# A nanobody against an actinomycete NIPSNAP protein

The target was a NIPSNAP family protein from Actinomycetes. Its binding site spanned helices, strands and a loop, with aromatic and aliphatic side chains lying alongside arginines and glutamates.

Target sequence: MLTELRTYRCAPGRREEWLTLFHEVVLPFMASRGMVVVASYIDETDPDVHVWLRRFDDEAHRAKVHEAVYQDPTWKNEIVPRTKGLVVRERIEVRRLVPTSGSPLR

Starting nanobody (VHH) sequence: QVQLVETGGGLVQPGGSLKLSCAASGSLFSLLSFGWYRQAPGKQRELVATMYGNYSTESEDSVKGRFTISRDNAKNTVYLQMNSLKPEDTAVYYCNAEEKFLGDEKYWGQGTQVTVSS

Predicted starting complex, target first:
Amino acid sequence: MLTELRTYRCAPGRREEWLTLFHEVVLPFMASRGMVVVASYIDETDPDVHVWLRRFDDEAHRAKVHEAVYQDPTWKNEIVPRTKGLVVRERIEVRRLVPTSGSPLR
Amino acid sequence: QVQLVETGGGLVQPGGSLKLSCAASGSLFSLLSFGWYRQAPGKQRELVATMYGNYSTESEDSVKGRFTISRDNAKNTVYLQMNSLKPEDTAVYYCNAEEKFLGDEKYWGQGTQVTVSS
């Protein structure tokens, strides 16, 4: 199991707009192509921060899911353009995680 | 499209230092996460150090405290400072970049050889 903890900083005042797009469009599309999104959170005090986790079986599985999602014309031509200006992309942080042997969530 | 070019490798004696550079060409350098990997003969490529976003760094336990990743956004360059080098650090070192938004694009350099030998 490979988990990515992804911390996004939205442009000021744009977090709710991003979350709407993410939950109504981005996440359902990714799920329809086999991506497993485990959780989605907002920071309790920072109004611009969205944190979410996605999970893969391994690097080979990650590559397969990435191709299925990101090479799809709907993703490239319809979804990606709608994301412009919502997230400050250079401020994104990603951590790659593996479960401990006793982790309740695998 | 991003192209990555590693430089700074070479032959060094045990206990020595090297600074590797990874020059990134193309637009949108600030939109990439960077890492350094290495591959010794007969071994799989392994992570050495990463810079997640602009601030988070992580190093493999075998190089912790000796290797430091950094970046210079004005020069579109990522560095690996390698100190207290040991023969087991001998490998080809690769720069890697991944687009930060969703991870939908990945780039690799051609590598630079580091040889630690007396």

Every structure and outcome here was computed rather than measured, with each effect judged by comparing predicted interfaces. A script chose the swaps and applied them to the best design so far, called the reference. Nanobody numbering ran sequentially along the chain and followed no antibody scheme.

## CDR3 and CDR1

Trial 1 made the swaps L102K and G103S in the binder's CDR3. L102 had rested against target W52, Y70 and W75, with backbone hydrogen bonds to target Y8, R54 and Y70, while the G103 backbone had bonded to target H66. My guess from the prediction was that the pair greatly weakened binding. The variant could not be placed reliably. Putting a charge among aromatic rings was a plausible cost, but the serine could also have contributed.

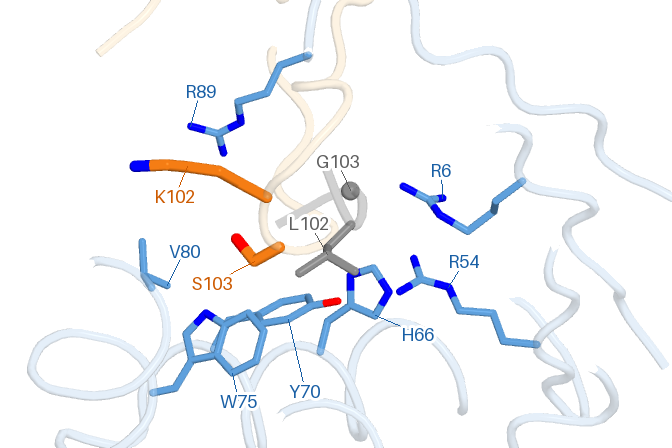
L102K and G103S laid onto the earlier pose near target H66, Y70 and W75, with old side chains gray, new ones orange and target residues blue. These views use one predicted model apiece and draw its polar contacts as dashes; the description keeps to bonds found in a majority of the models.

Trial 2 tested F101L, replacing a ring that had nestled against target Y8, W18, T83, R89 and I92. Predicted binding for F101L versus the reference: worse. No dependable pose emerged. Leucine is hydrophobic too, so the loss suggested that the size or flat shape of the ring mattered.

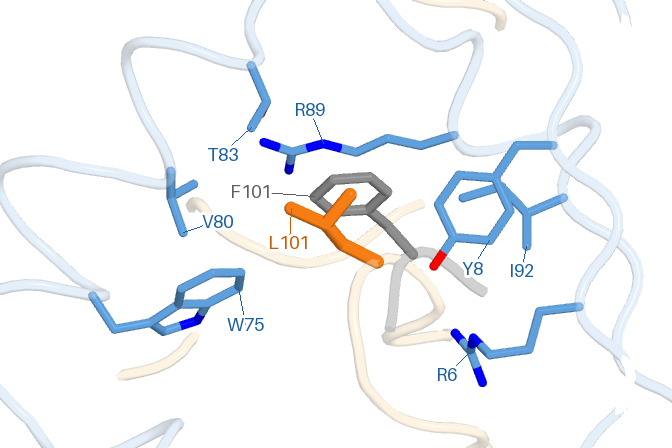
F101L near target Y8, T83, R89 and I92.

Trial 3 made L31Q in CDR1, where leucine had lain against target R89 and E90. The modeled complex suggested that the swap tightened binding relative to the reference. Glutamine kept the same neighbors, and elsewhere binder T50, Y55 and K106 gained contact with target R96, R95 and H66, respectively. A polar amide probably suited the charged loop better than a hydrocarbon did. L31Q was carried forward.

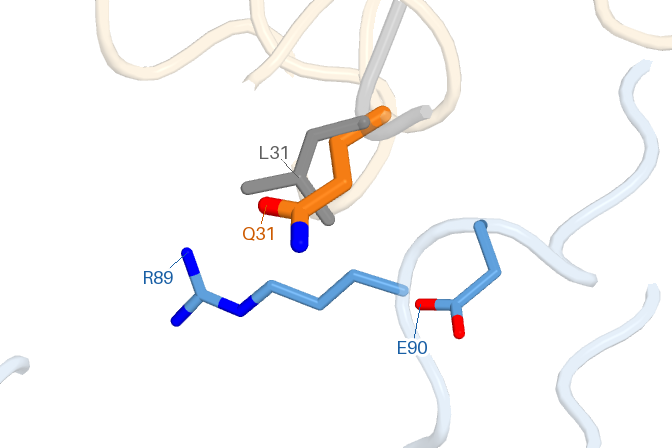
L31Q beside target R89 and E90.

## CDR2 and the CDR3 tip

Trial 4 combined Y52W and G103W. Binder Y52 had leaned on target V94 and R96 and hydrogen-bonded to the latter, while G103 had only grazed target R6, R54, H66 and Y70. For this binder, the pair was predicted to hinder binding severely. The pose was too uncertain to read. I suspected that tryptophan could not fit where glycine had sat, though neither swap was isolated.

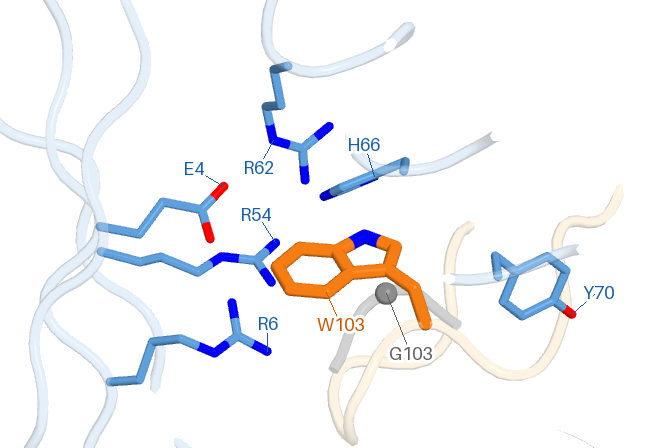
G103W among target R6, R54, H66 and Y70.

Trial 5 tried G53Y in CDR2, at a glycine that had made faint contact with target I92. The variant was expected to bind less avidly than the reference. Tyrosine settled onto target V94, as did binder K100, and binder E99 formed a salt bridge with target R89. However, binder T50, Y52 and Y55 lost their packing against target R96, V94 and R95, respectively. The new ring seemed to gain its place at its neighbors' expense.

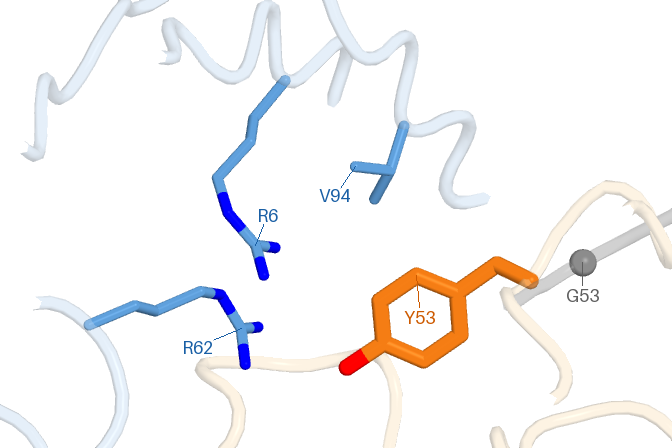
G53Y near target V94, with the old binder laid onto the new pose.

Trial 6 paired G53D with L102F. G53 had brushed target I92, and the L102 side chain had touched target W52, Y70 and W75. My guess from the model was that the pair strengthened binding. D53 lay against target E93 and hydrogen-bonded to the backbone of target V94. F102 kept leucine's partners and also reached target Y8, W18, F22, V26 and M30. Binder D104 gained a hydrogen bond to target W75, while binder T50 and Y55 lost their packing and F101 lost a backbone bond to target R6.

Fuller occupation of a hydrophobic pocket and a new bond to the strand were both plausible reasons, and this trial could not separate them. Both swaps entered the reference.

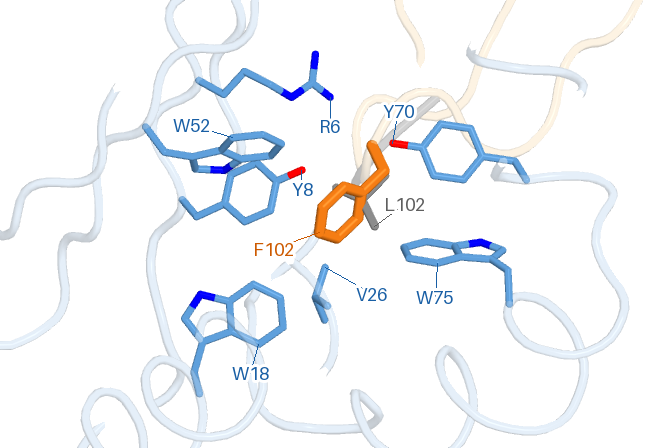
L102F among target Y8, W18, V26, W52, Y70 and W75.

## The flanks of CDR2 and CDR3

Trial 7 made Y52W and K100D. Binder Y52 had contacted target V94 and R96, with a hydrogen bond to R96. K100 had lain along target I92, bonding to that residue's backbone and, through its own backbone, to target R6. Computed binding for the pair versus the reference: far worse.

Both new residues kept the packing, but the hydrogen bonds to target R96 and I92 disappeared. Binder F102 also lost hold of target Y8 and F22, although binder E99 and F101 gained polar contacts. Aspartate cannot donate a side-chain hydrogen bond as lysine does, and tryptophan lacks tyrosine's hydroxyl, so either swap might have been responsible.

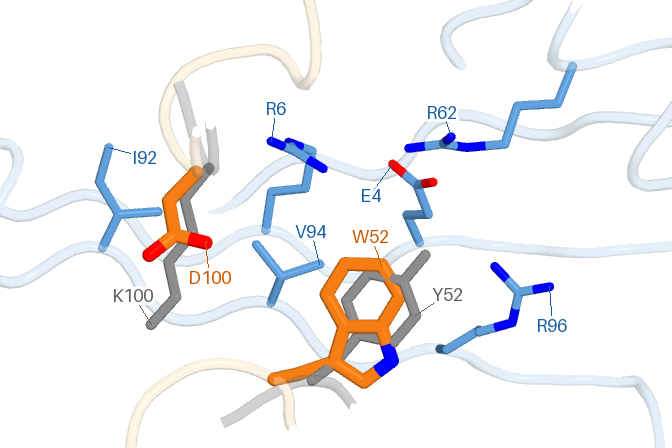
K100D and Y52W near target R6, I92, V94 and R96.

Trial 8 joined Y55G to K106R. Y55 had skimmed target R96, and K106 had rested on target H66, close to the like charge of target R62. The modeled complex suggested that the pair left binding about unchanged. Neither new residue held a consistent contact, which suggested that the old contacts were dispensable in this combination. The reference stayed as it was.

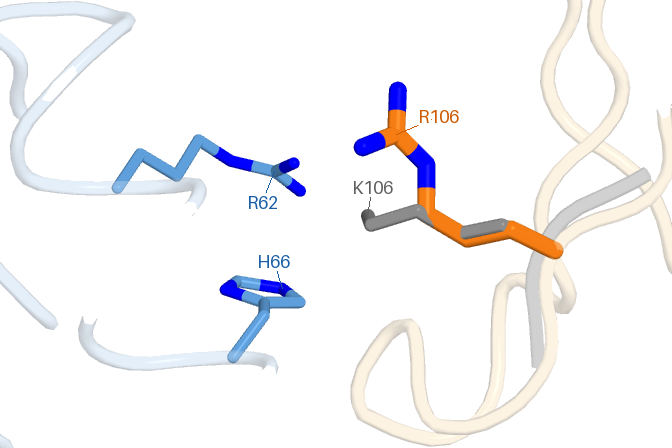
K106R near target R62 and H66.

## CDR3 beside target Y8 and I92

Trial 9 tested F101Q, removing a ring surrounded by target Y8, W18, T83, V87, R89 and I92. For this binder, the swap was predicted to hinder binding. Glutamine made backbone bonds to target R6 and Y8 but packed only against Y8 and I92. Next door, binder F102 gained target T83 while losing Y8 and F22. The added polar contacts, including a salt bridge from binder E99 to target R89, apparently could not repay the lost hydrophobic surface.

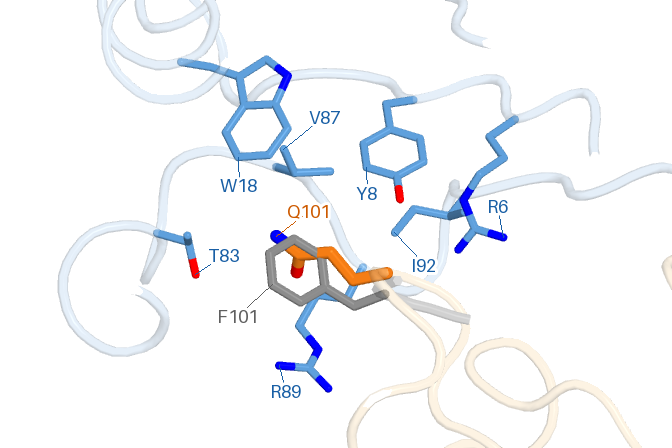
F101Q among target Y8, W18, T83, V87, R89 and I92.

Trial 10 replaced the same ring through F101E. This binder was expected to hold the target far less avidly than the reference. The prediction gave no trustworthy placement. Despite the target's nearby arginines, a carboxylate was probably too costly to strip of water in so hydrophobic a spot.

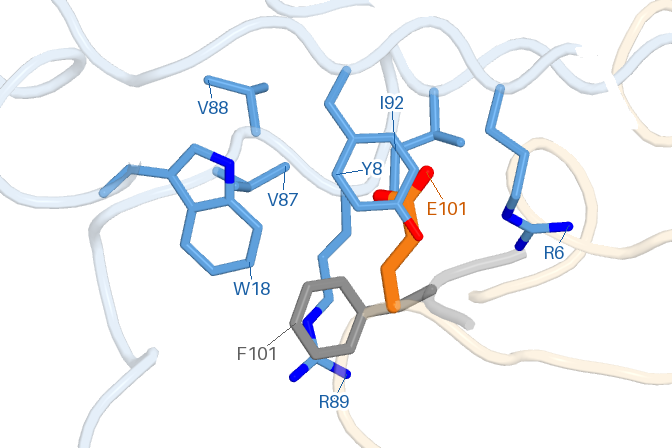
F101E laid onto the earlier pose near target R6, Y8, W18 and R89.

Trial 11 combined K100R and F101M. K100 had bonded to target R6 and I92, and F101 had filled the patch around target Y8, W18 and T83. My guess from the prediction was that the pair weakened binding. Arginine lost the bond to the target I92 backbone. Methionine kept most of the ring's partners and added backbone bonds to target R6 and Y8, but missed T83. Binder D53 lost its bond to target V94, and binder F102 parted from target Y8. Even these conservative swaps seemed to disturb the fit, though their shares were unknown.

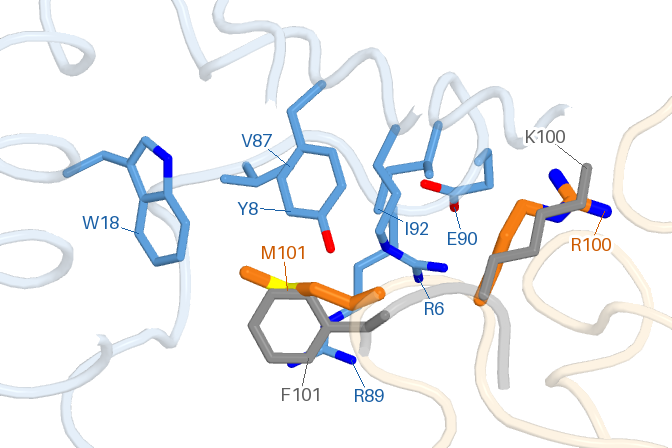
F101M and K100R near target R6, Y8, W18 and I92.

## CDR2 beside target R96

Trial 12 made Y55G alone, at the tyrosine that had lightly touched target R96. Predicted binding for Y55G versus the reference: worse. Glycine found no lasting partner, and the binder shifted. Its Q31 left target R89 and E90, its CDR1 moved onto target Y70 and Q71, and its Y52 lost the bond to target R96. Glycine may have made CDR2 too flexible. The neutral result of trial 8 hinted that K106R had offset this cost, but the contacts did not show how.

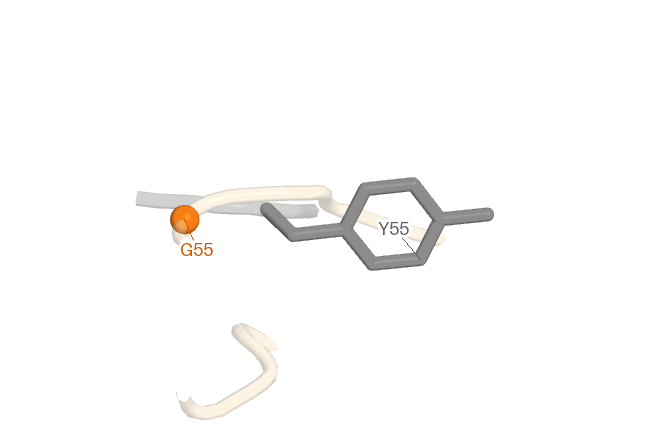
Y55G with the old binder laid onto the new pose and no target residue close enough to draw.

Trial 13 tried Y52H, at the binder tyrosine that had covered target V94 and bonded to target R96. The modeled complex suggested that the swap loosened binding. Histidine bonded to target E90 instead, and the pose shifted again, taking CDR1 toward target Y70 and Q71 and binder D53 off target E93. Tyrosine's reach and hydroxyl probably helped hold CDR2 in place along the strand.

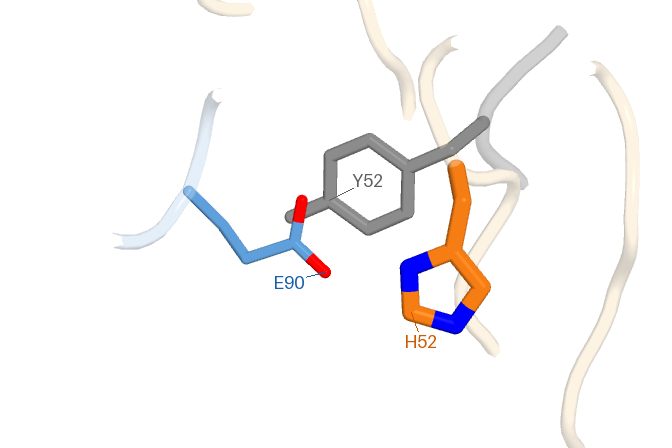
Y52H beside target E90, with the old binder laid onto the new pose.

Trial 14 made Y55T, again replacing the tyrosine at the fringe of target R96. For this binder, the swap was predicted to help binding. Threonine made no persistent contact with the target, so the contacts did not explain the gain. One possibility was that a small, branched side chain restrained the loop better than glycine while avoiding tyrosine's bulk. Y55T joined the reference.

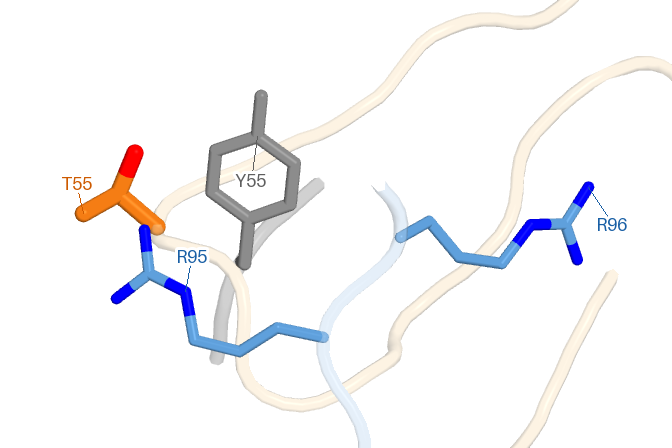
Y55T near target R95 and R96.

## Along the target's strands and pocket

Trial 15 tested G103N, where glycine had sat in glancing contact with target R6, R54, H66 and Y70. The variant was expected to bind far less avidly than the reference. Asparagine hydrogen-bonded to target R6, R54 and R62, but the backbone of binder F102 lost its bonds to target H66 and Y70. The loop probably needed glycine's small size or backbone freedom to seat its neighbor. That reading also fitted the serine and tryptophan variants of trials 1 and 4.

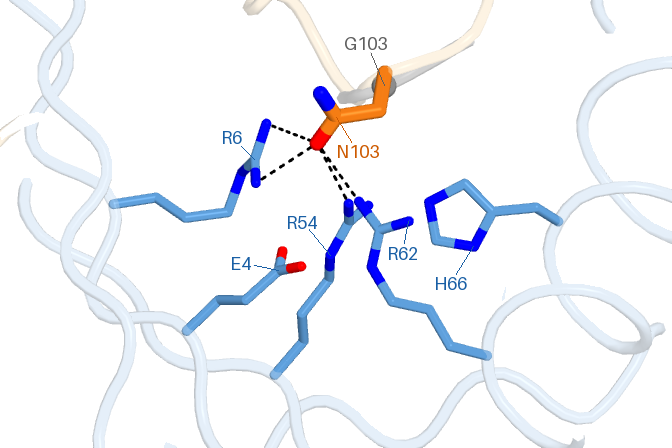
G103N among target R6, R54, R62 and H66.

Trial 16 paired D53L with N54K. Binder D53 had touched target E93 and bonded to the V94 backbone, while binder N54 had touched target R95 and bonded to the R96 backbone. My guess from the model was that the pair weakened binding. Leucine kept only the contact with target E93, and lysine had no stable partner. Binder K100 and F102 also lost bonds to target I92 and H66, respectively. Lost bonding along the strand was a likely cause, perhaps compounded by placing lysine near the target's arginines.

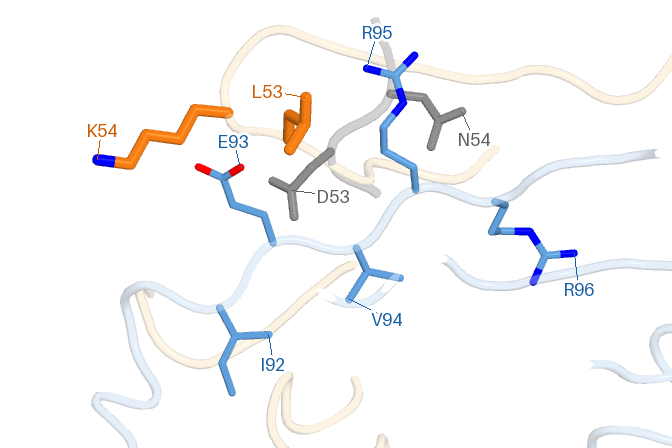
D53L and N54K along target E93, V94, R95 and R96.

Trial 17 combined N54S and F102Y. Binder N54 had engaged target R95 and R96, and F102 had occupied the pocket that included target F22, V26, M30 and W75. Computed binding for the pair versus the reference: far worse. No reliable arrangement was found. A buried hydroxyl might have suited the pocket poorly, or serine might have been too short to reach the strand.

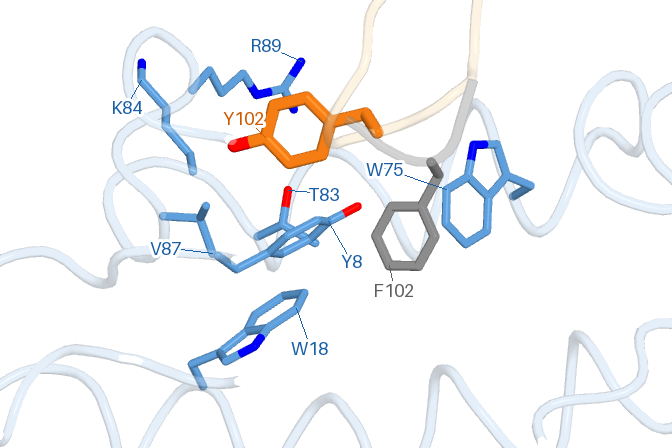
F102Y laid onto the earlier pose near target Y8, W18 and W75.

Trial 18 made F102L, restoring the starting residue where the ring had touched target Y8, W18, F22, V26, M30, W52, Y70 and W75. The modeled complex suggested that the swap greatly loosened binding. Leucine packed only against target W52, Y70 and W75 and lacked the backbone bond to target H66, while binder D104 lost its packing on target W75. This swap isolated position 102, supporting the inference that filling the pocket had mattered in trial 6.

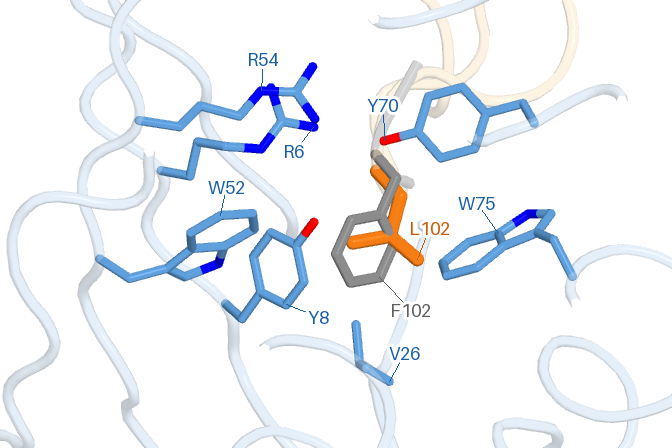
F102L among target Y8, V26, W52, Y70 and W75.

## The whole interface

The best design was the reference from trial 14, carrying L31Q, G53D, Y55T and L102F. It was predicted to bind far better than the start, and its interface was modeled with confidence.

Final sequence: QVQLVETGGGLVQPGGSLKLSCAASGSLFSQLSFGWYRQAPGKQRELVATMYDNTSTESEDSVKGRFTISRDNAKNTVYLQMNSLKPEDTAVYYCNAEEKFFGDEKYWGQGTQVTVSS

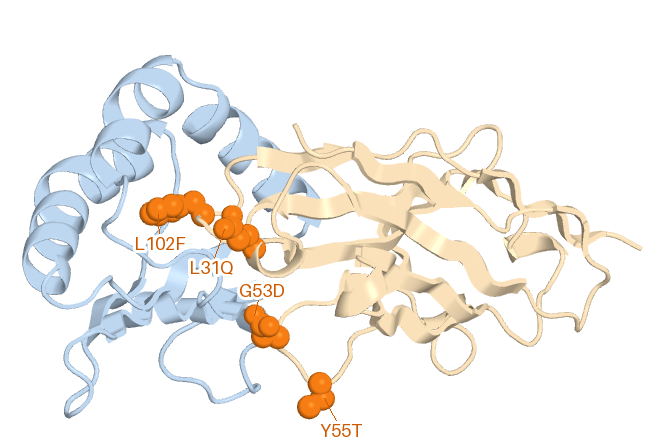
The final complex, with the target pale blue, the binder pale orange and the side chains changed from the start as orange spheres.

The predictions favored an interface carried by CDR3, with phenylalanine at binder position 101 against target Y8, W18 and I92, phenylalanine at 102 filling the hydrophobic pocket, and glycine at 103. Around these, the best design retained binder K100 bonded to the target I92 backbone and binder E98 paired with target R62.

Along the target strand from E93 to R96, they favored tyrosine at binder position 52 and short hydrogen-bonding side chains at 53 and 54, although aspartate and asparagine there were never assessed singly. At the binder's edges, they preferred polar glutamine at 31 and threonine at 55.

The predictions argued against non-aromatic residues at binder position 101, leucine at 102, an added side chain at 103, histidine at 52, tyrosine at 53 and a lone glycine swap at 55. Lysine or tyrosine at 102 and replacements for K100 also looked unfavorable, but appeared only in paired swaps. New hydrogen bonds did not improve predicted binding when they came at the expense of how F101 and F102 were seated.